The target was profilin from Neobatrachia.

Target sequence: MSWNDYINNFVDGTVCTDAVILSLSPPHGVWAGHSSGNLCSVTAQEITPLISKDRNQLFINGIVLGGVKCSVLRDLWNEDSQQCLDARTKSSDGGTTFNIHMVRTNQAIVILKGGNGIHGGQLSQKCFDTIKYLRGVGY

Starting minibinder sequence: QEATYNDLYERMFDAYLKSGGSDEEQFREMREQMDKRERALREHGLSESEINRNLLEYLRDFFPSVVDDPDPELEEILDLIERQLQ

Here is the predicted structure of the unmutated complex.
């Protein structure tokens, strides 16, 4: 199964509307992403603070993904059993906001964006089996 | 007067459950994340008013992430928060 196959399996247009898989190690290259979404435009400069040891700045400054500002809702990045972070996109004009679920493996970061009305638990369920597989084979 | 997140906590819990929030543990985890956020903000030197504002913004963002169809009481709480944040 290619990295693009994982993206195609995640993005169904309802629960998950955008996704990206990128390297956990610098320079944080994108391995695959949904071509019409914004997450595939994520940069190393956006990822670097997200994975830093200084977790407090995430609550102070938020995060940016593919040019979109997000607030951090739950930081479990350093919790061995979860290794994830939940966020919500911010709206500058009062428009609809969306859940973001981010999860790391040994070598990768997987980021999913939810559709309208989609909760973080639904996103984590969407990628659960893939994350378990990748961790089990050393990715 | 300024509403605080502590003043709203018990109302929020009841309203969350009425809105179809099925998991008391998720609501308690929210509190743990708020405590972490509050500590980080205080260590950064924000005033009590700035901290309270940040935590209200967090609550405004949290509930849409866990509730589709808010009960009227939760909608009233969210409206109160929004009015205070403007």

All structures and binding effects described here were computational predictions, not measurements.

## Design 1: N54L+V66S

Introduced into the starting binder, N54L+V66S produced a large predicted loss in binding. Both positions lay in binder helix 3, where N54 had only grazed target F59 and V66 target H119. The variant could not be placed on the target with confidence, and such faint original contacts did not explain why. The starting binder remained the parent.

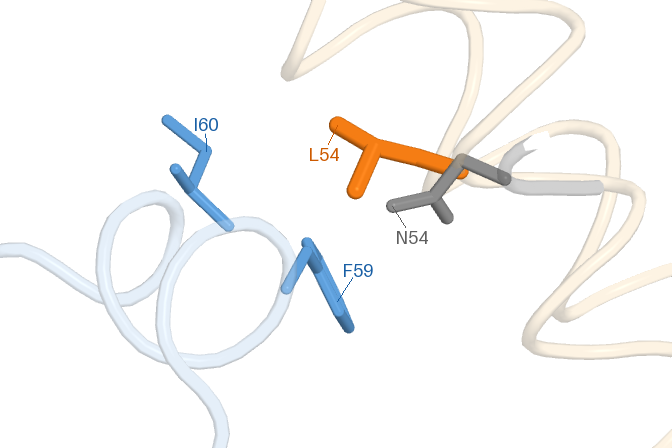
N54L near target F59 and I60, with the old side chain gray, the new one orange and target residues blue. Each close-up shows one of several predicted models, with close polar atoms joined by dashes; a bond that most other predictions lack is treated as absent in the text.

## Design 2: R37E+E43K

R37E+E43K left the protein a much weaker predicted binder and was discarded. In helix 2, R37 had rested against target F59 and hydrogen-bonded to the backbone of F59 and V72, while E43 had hydrogen-bonded to target N56. No reliable complex emerged after the two charge reversals. Glutamate cannot donate hydrogen bonds to backbone carbonyls as arginine does, which may have contributed.

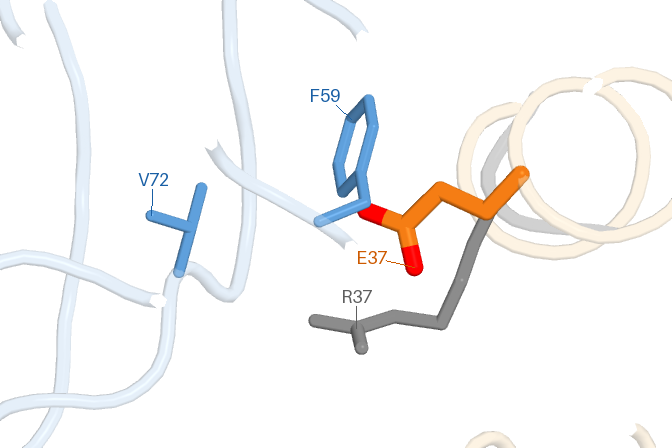
R37E beside target F59 and V72, with the variant laid onto the parent's pose.

## Design 3: L41M+D61E

In the modelled complex, L41M+D61E was an affinity-reducing change, and the parent was kept. L41 in helix 2 had lain against target I60, which the more flexible methionine only brushed. In helix 3, the longer E61 preserved the hydrogen bond from D61 to target S71. Poorer hydrophobic contact with I60 was a plausible cause, although the mutations were not tested separately.

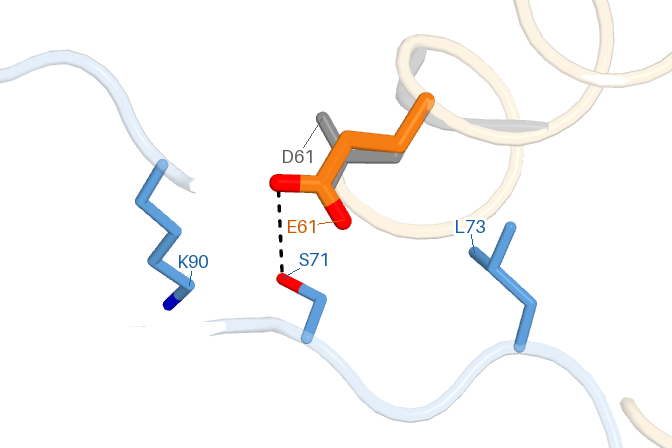
D61E with target S71, L73 and K90.

## Design 4: F62Q+V67T

Applied to the parent, F62Q+V67T was predicted to strongly disfavor binding and was dropped. F62 in helix 3 had made marginal contact with target L73, as had V67, in the following loop, with target H119. With both positions made more polar, the binding mode became uncertain. The sparse contacts gave little explanation, though these hydrophobic residues may have supported the binder's own fold.

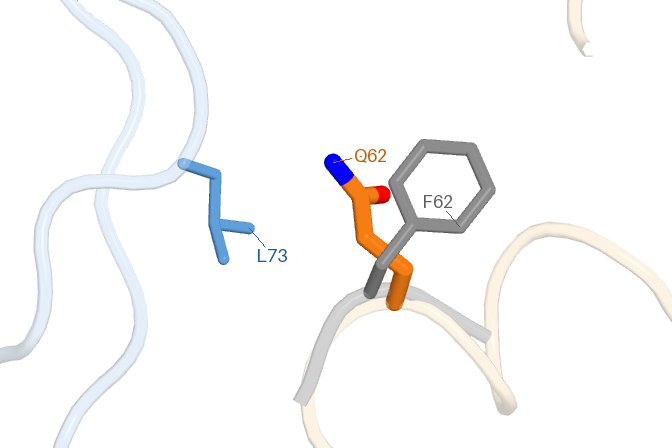
F62Q next to target L73.

## Design 5: L41F+Y58F

With L41F+Y58F, predicted recognition of the target continued essentially unaltered, so the parent stood. F41 reached target F59 as well as I60. In helix 3, F58 retained the contact of Y58 with target L73 but, lacking the hydroxyl, lost the hydrogen bond to its backbone. Binder R37 and F62 gained contact with L73, and the P64 backbone bonded to target H119, while R37 lost its bond to the F59 backbone. These gains and losses may have cancelled.

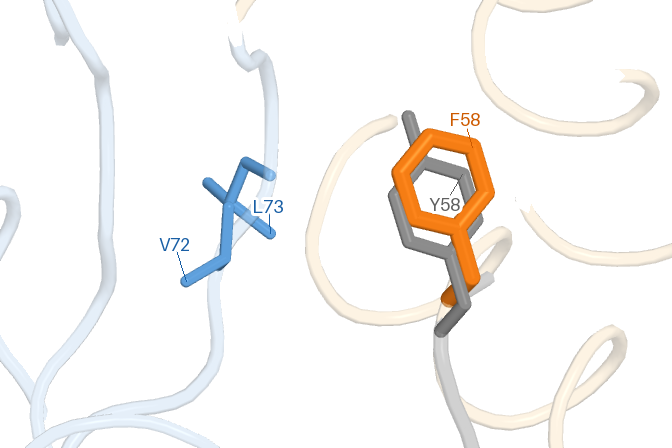
Y58F with target V72 and L73.

## Design 6: R37P+E43V

Introducing R37P+E43V produced a large loss in computed binding, and neither mutation was retained. The model gave no dependable placement for the binder. Neither new side chain could form the hydrogen bonds that R37 had made to the target backbone at F59 and V72, or that E43 had made to target N56. Proline, which lacks a backbone amide hydrogen, may also have disrupted helix 2.

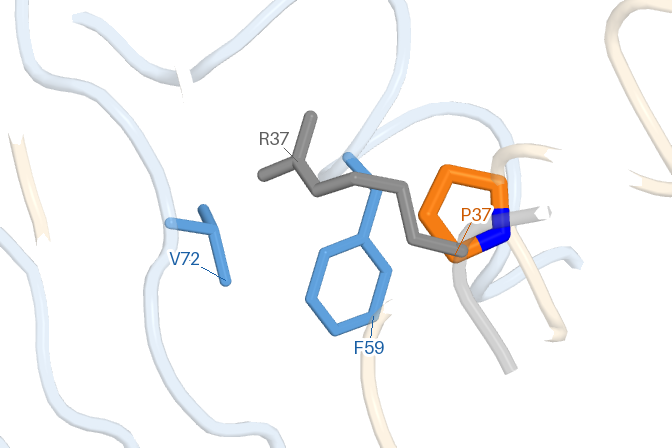
R37P near target F59 and V72.

## Design 7: H44S+P64I

H44S+P64I left the protein an about equally good predicted binder and was not adopted. In helix 2, the smaller S44 still met target I60, as H44 had. In helix 3, a backbone hydrogen bond from P64 to target R88 gave way to contact between I64 and the same arginine. Neighboring binder S65 gained hydrogen bonds to target R88 and N99, but the rearrangement brought no net benefit.

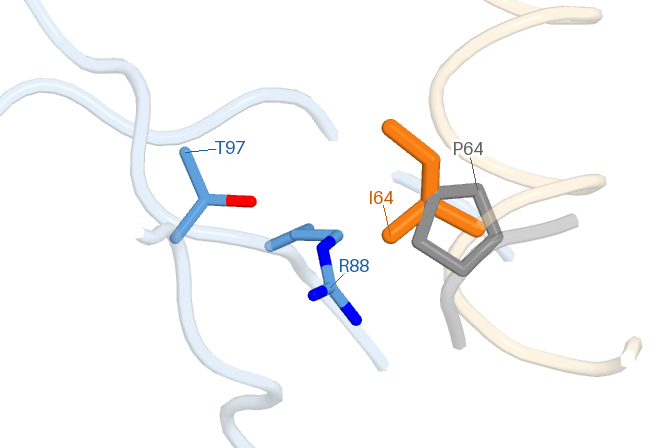
P64I with target R88 and T97.

## Design 8: S65E+V66F

In the modelled complex, S65E+V66F was a strongly affinity-enhancing change and became the new parent. S65 in helix 3 had offered only a backbone hydrogen bond to target N99. E65 formed a salt bridge with target R88, hydrogen-bonded to N99 and the G120 backbone, and lay against L73 and H119. F66 found no persistent partner, whereas V66 had grazed H119.

Binder D61 and F62 also settled against target S71 and L73, respectively, and N54 bonded to the target F59 backbone, while binder Q33 and E43 lost hydrogen bonds. The glutamate's network was the most visible gain, but an indirect contribution from F66 could not be excluded.

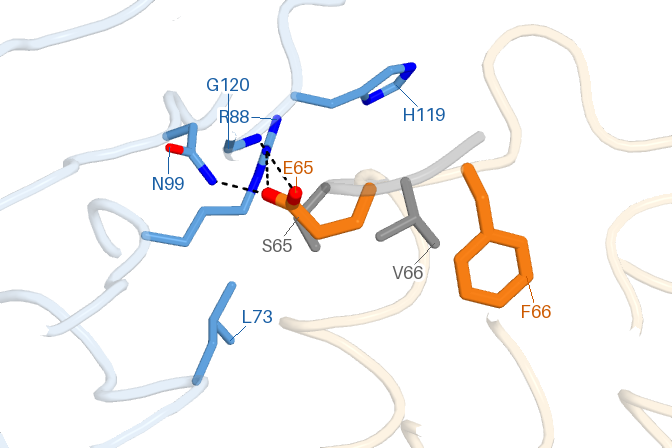
S65E+V66F with target L73, R88, N99, H119 and G120.

## Design 9: Y58V+E65Y+F66S

Applied to the new parent, Y58V+E65Y+F66S strongly disfavored predicted binding and was rejected. The short V58 lost the tyrosine's backbone hydrogen bond to target L73 and scarcely reached that residue. Y65 touched target H119 but made none of the glutamate's polar bonds, and S66, like F66, had no lasting contact. The binder moved on the target, with D61 passing from target S71 to R88 and F62 and P64 losing contacts. Helix 3 had probably been weakened at several points at once.

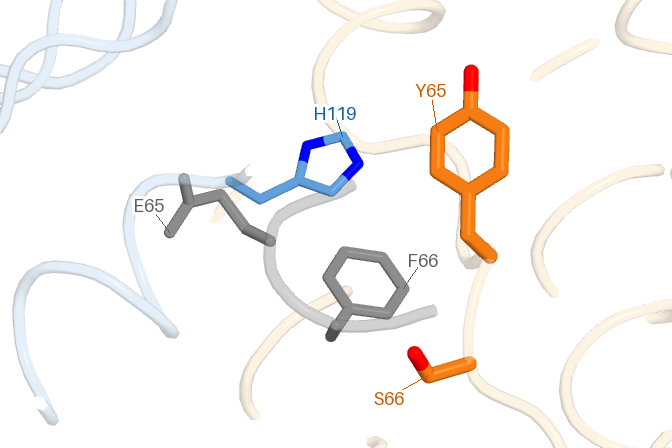
E65Y+F66S near target H119, with the old binder laid onto the new pose.

## Design 10: E29D+R37K

With E29D+R37K, predicted recognition of the target improved, and both helix 2 mutations were carried forward. The shorter D29 gave up the salt bridge and contact that E29 had made with target R74. K37 kept the arginine's contact and backbone hydrogen bond with target F59, but not the bond to V72.

Binder Q33 and K36 gained hydrogen bonds to the target D75 backbone, A40 moved from target F59 to I60, and N54 and D61 each lost an interaction. Because the mutated residues themselves only lost contacts, the benefit may have come from a better seating of helix 2.

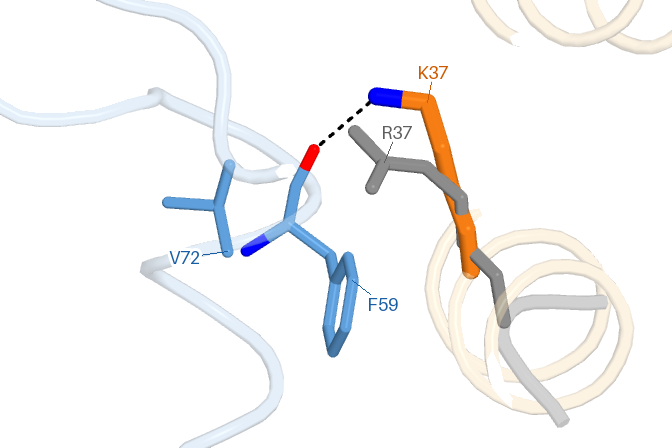
R37K with target F59 and V72.

## Design 11: Q33T+E43V

Introduced into this parent, Q33T+E43V produced a large predicted loss in binding and was set aside. Q33 in helix 2 had lain along target R74 and hydrogen-bonded to the D75 backbone, and E43 had bonded to target N56. No trustworthy complex was obtained. Threonine and valine are short and β-branched, so they may have both failed to reach these partners and destabilized the helix. Every design that altered E43 had fared badly, though always with a second mutation present.

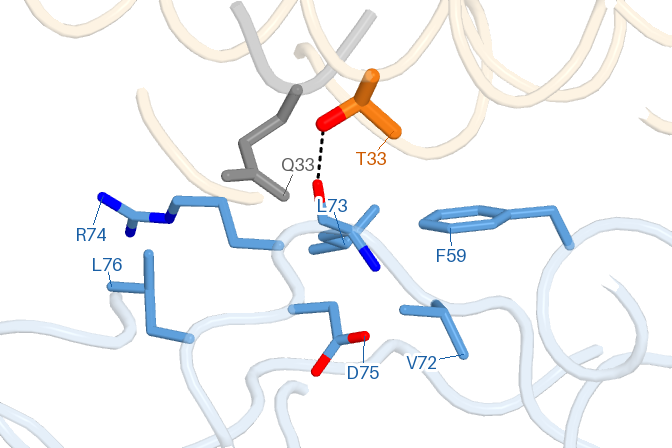
Q33T near target R74, D75 and surrounding residues.

## Design 12: P64I+E65S

P64I+E65S made the protein a stronger predicted binder, and it became the parent. I64 kept the proline's contact with target R88 and added a backbone hydrogen bond to H119. The restored S65 gave up the glutamate's contact with H119 but hydrogen-bonded to R88 and N99, and its backbone paired with that of target G120. Binder F66 now engaged target L73, D86 and G120, while F62 lost contact with L73 and K36 its bond to D75.

P64I had brought no gain in design 7, when position 66 was valine. This suggested that I64 and a small residue at 65 helped by letting the phenylalanine reach the target.

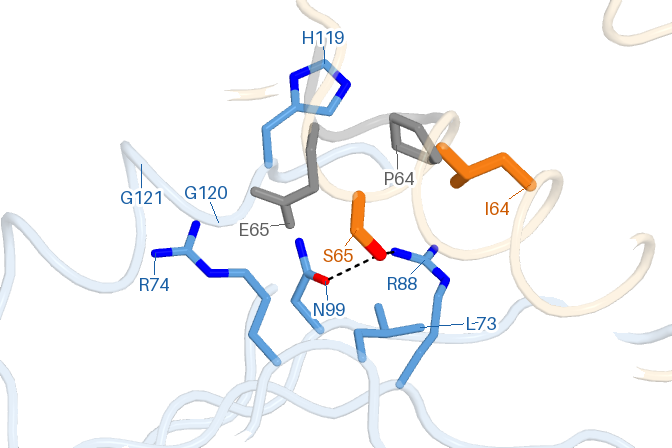
P64I+E65S with target L73, R88, N99, H119 and G120.

## Design 13: F62Y+D68P+P72A

For the modelled complex, F62Y+D68P+P72A was an affinity-enhancing change, and all three mutations were retained. F62 had contacted target R74, whereas Y62 spanned both L73 and R74. In the loop, P68 stayed against target H119 without the aspartate's hydrogen bond. Position 72, in helix 4, made no stable target contact before or after.

Binder D29 gained a salt bridge to R74 and K36 recovered its bond to the target D75 backbone, while D61 lost its bond to target S71. Broader aromatic contact or a stiffer loop could have helped, but neither was isolated.

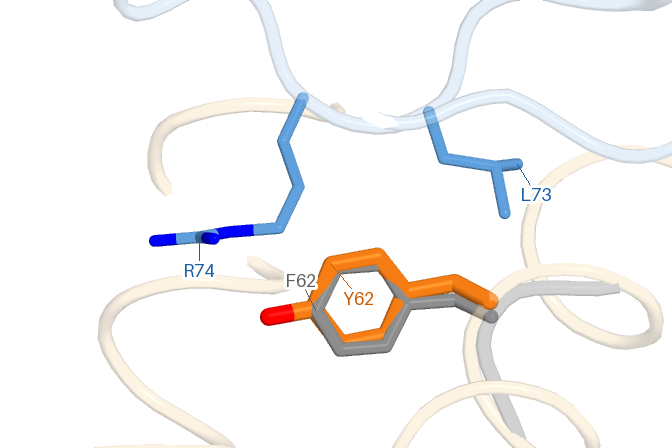
F62Y with target L73 and R74.

## Design 14: D29Q+S65H

Applied to the parent, D29Q+S65H disfavored predicted binding and was not kept. The neutral Q29 contacted and hydrogen-bonded to target R74 in place of the salt bridge. H65 preserved the backbone pairing with target G120 and engaged L73 and N99, but lost the serine's hydrogen bond to R88. Binder F66 lost contact with L73, Y62 with R74, and K36 its bond to D75. The bulky histidine may have crowded its aromatic neighbors, and the missing charge at 29 may have added to the cost.

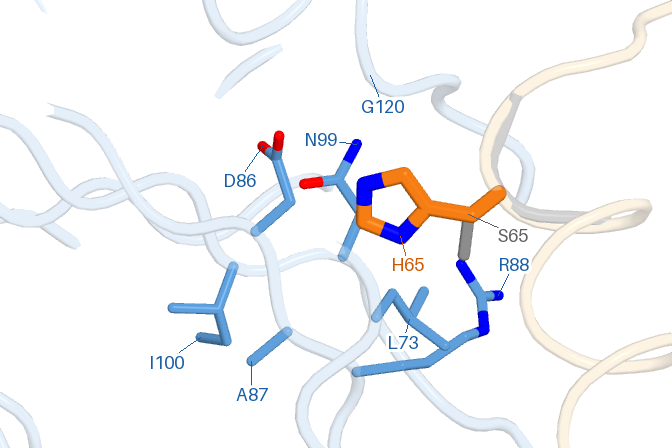
S65H among target L73, D86, R88, N99 and G120.

## Design 15: D29N+Y58K+I64Q

With D29N+Y58K+I64Q, predicted recognition deteriorated sharply, and the parent was unchanged. N29 lost the salt bridge to target R74, and Q64 only skimmed target R88 and T97 where I64 had rested firmly on R88. K58 hydrogen-bonded to the target backbone at V72 and L73 but lacked the ring's nonpolar contact with L73. Binder D61 regained its bond to target S71, and K36 lost its bond to D75. The added hydrogen bonds apparently could not offset the lost hydrophobic and ionic contacts.

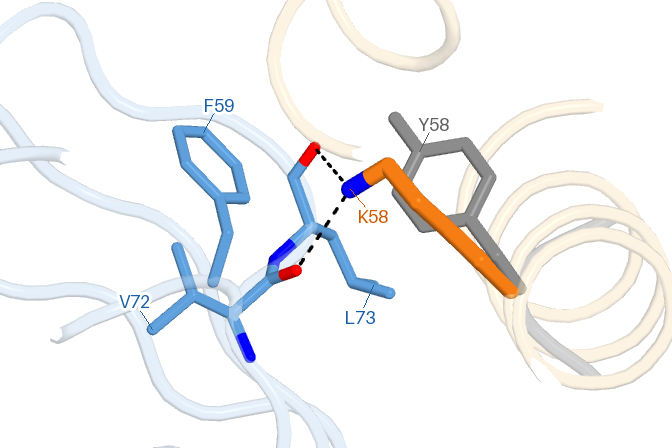
Y58K with target F59, V72 and L73.

## Design 16: L8M+H44A

Introduced into the parent, L8M+H44A produced no appreciable net change in predicted binding and was not taken up. Position 8, in helix 1, stayed out of regular contact with the target. A44 retained only a trace of the histidine's contact with target I60. Together with H44S in design 7, this suggested that position 44 contributed little.

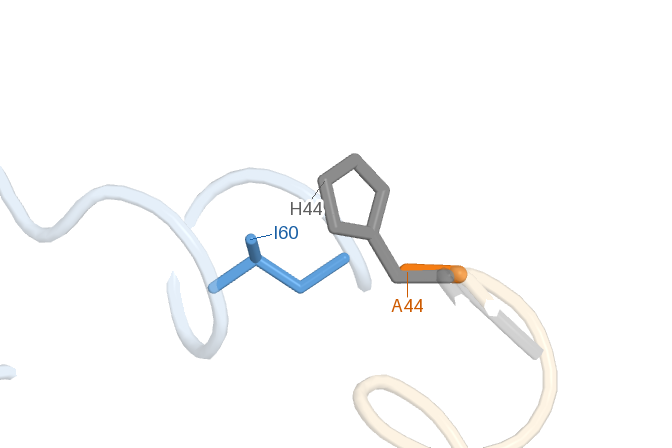
H44A beside target I60.

## Design 17: K36R+Y58F

K36R+Y58F left the protein about as good a predicted binder as the parent, which was retained. In helix 2, R36 kept the lysine's contact with target F59 and its bond to the D75 backbone, and added side-chain contact and a salt bridge with D75. F58 again stayed on target L73 without the hydrogen bond, and binder K37 lost its bond to the F59 backbone. As in design 5, the hydroxyl at 58 appeared dispensable, although the accompanying mutation might have compensated.

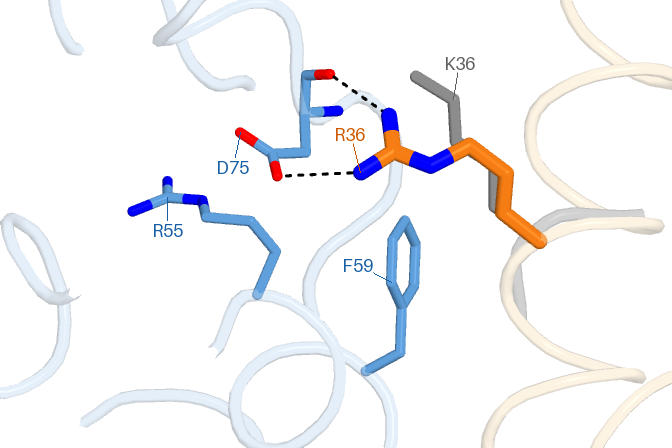
K36R with target R55, F59 and D75.

## Design 18: K37W+A40L

In the modelled complex, K37W+A40L was a strongly affinity-reducing change and was discarded. W37 lay against target F59 but lacked the lysine's backbone hydrogen bond. L40 kept the alanine's contact with target N56 and lost that with I60. Farther along helix 2, D29 and Q33 lost their interactions with target R74, and Q33 its bond to D75. The two larger side chains probably pushed the helix out of place.

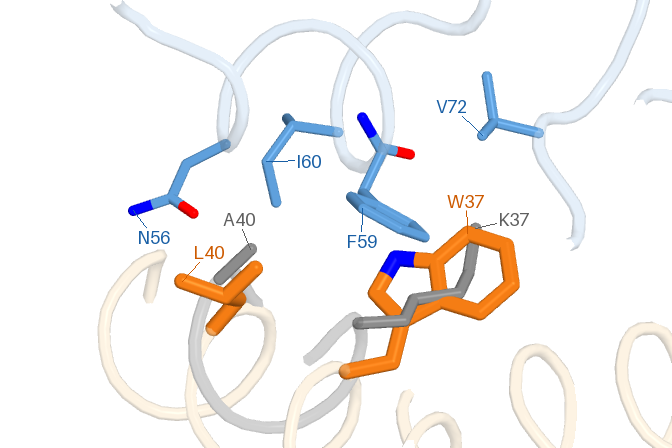
K37W+A40L with target N56, F59, I60 and V72.

## Final design and target preferences

Design 13 ranked best overall, with a confidently modelled interface and far better predicted binding than the start. It carried E29D+R37K+F62Y+P64I+V66F+D68P+P72A, with position 65 returned to serine.

Final sequence: QEATYNDLYERMFDAYLKSGGSDEEQFRDMREQMDKKERALREHGLSESEINRNLLEYLRDYFISFVPDPDAELEEILDLIERQLQ

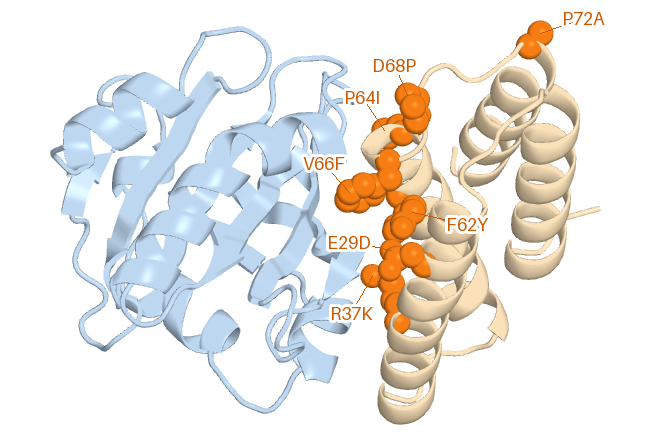
The final complex, with the target pale blue, the binder pale orange and side chains that differ from the start as orange spheres.

The predictions favored an interface carried by binder helices 2 and 3, although most preferences were inferred from combined mutations. On helix 2, they favored an acid at 29 facing target R74, glutamine at 33 and lysine or arginine at 36 for the target D75 backbone, and a slender, positive residue at 37, preferably lysine, against target F59. Alanine at 40 and glutamate at 43 suited the patch around target N56 and I60, with leucine or phenylalanine at 41, while position 44 was permissive.

On helix 3, they favored aromatic residues at 58, 62 and 66 around target L73, with the latter two also reaching R74. Isoleucine at 64 suited target R88, and proline at 68 rested on target H119. Position 65 favored serine or glutamate bonding to target R88 and G120, with serine preferred in the combination with I64 and F66.

The predictions argued against an acid, proline or tryptophan at 37, bulk at 40, short branched residues at 33 and 43, rings at 65, and loss of the aromatic side chains near target L73.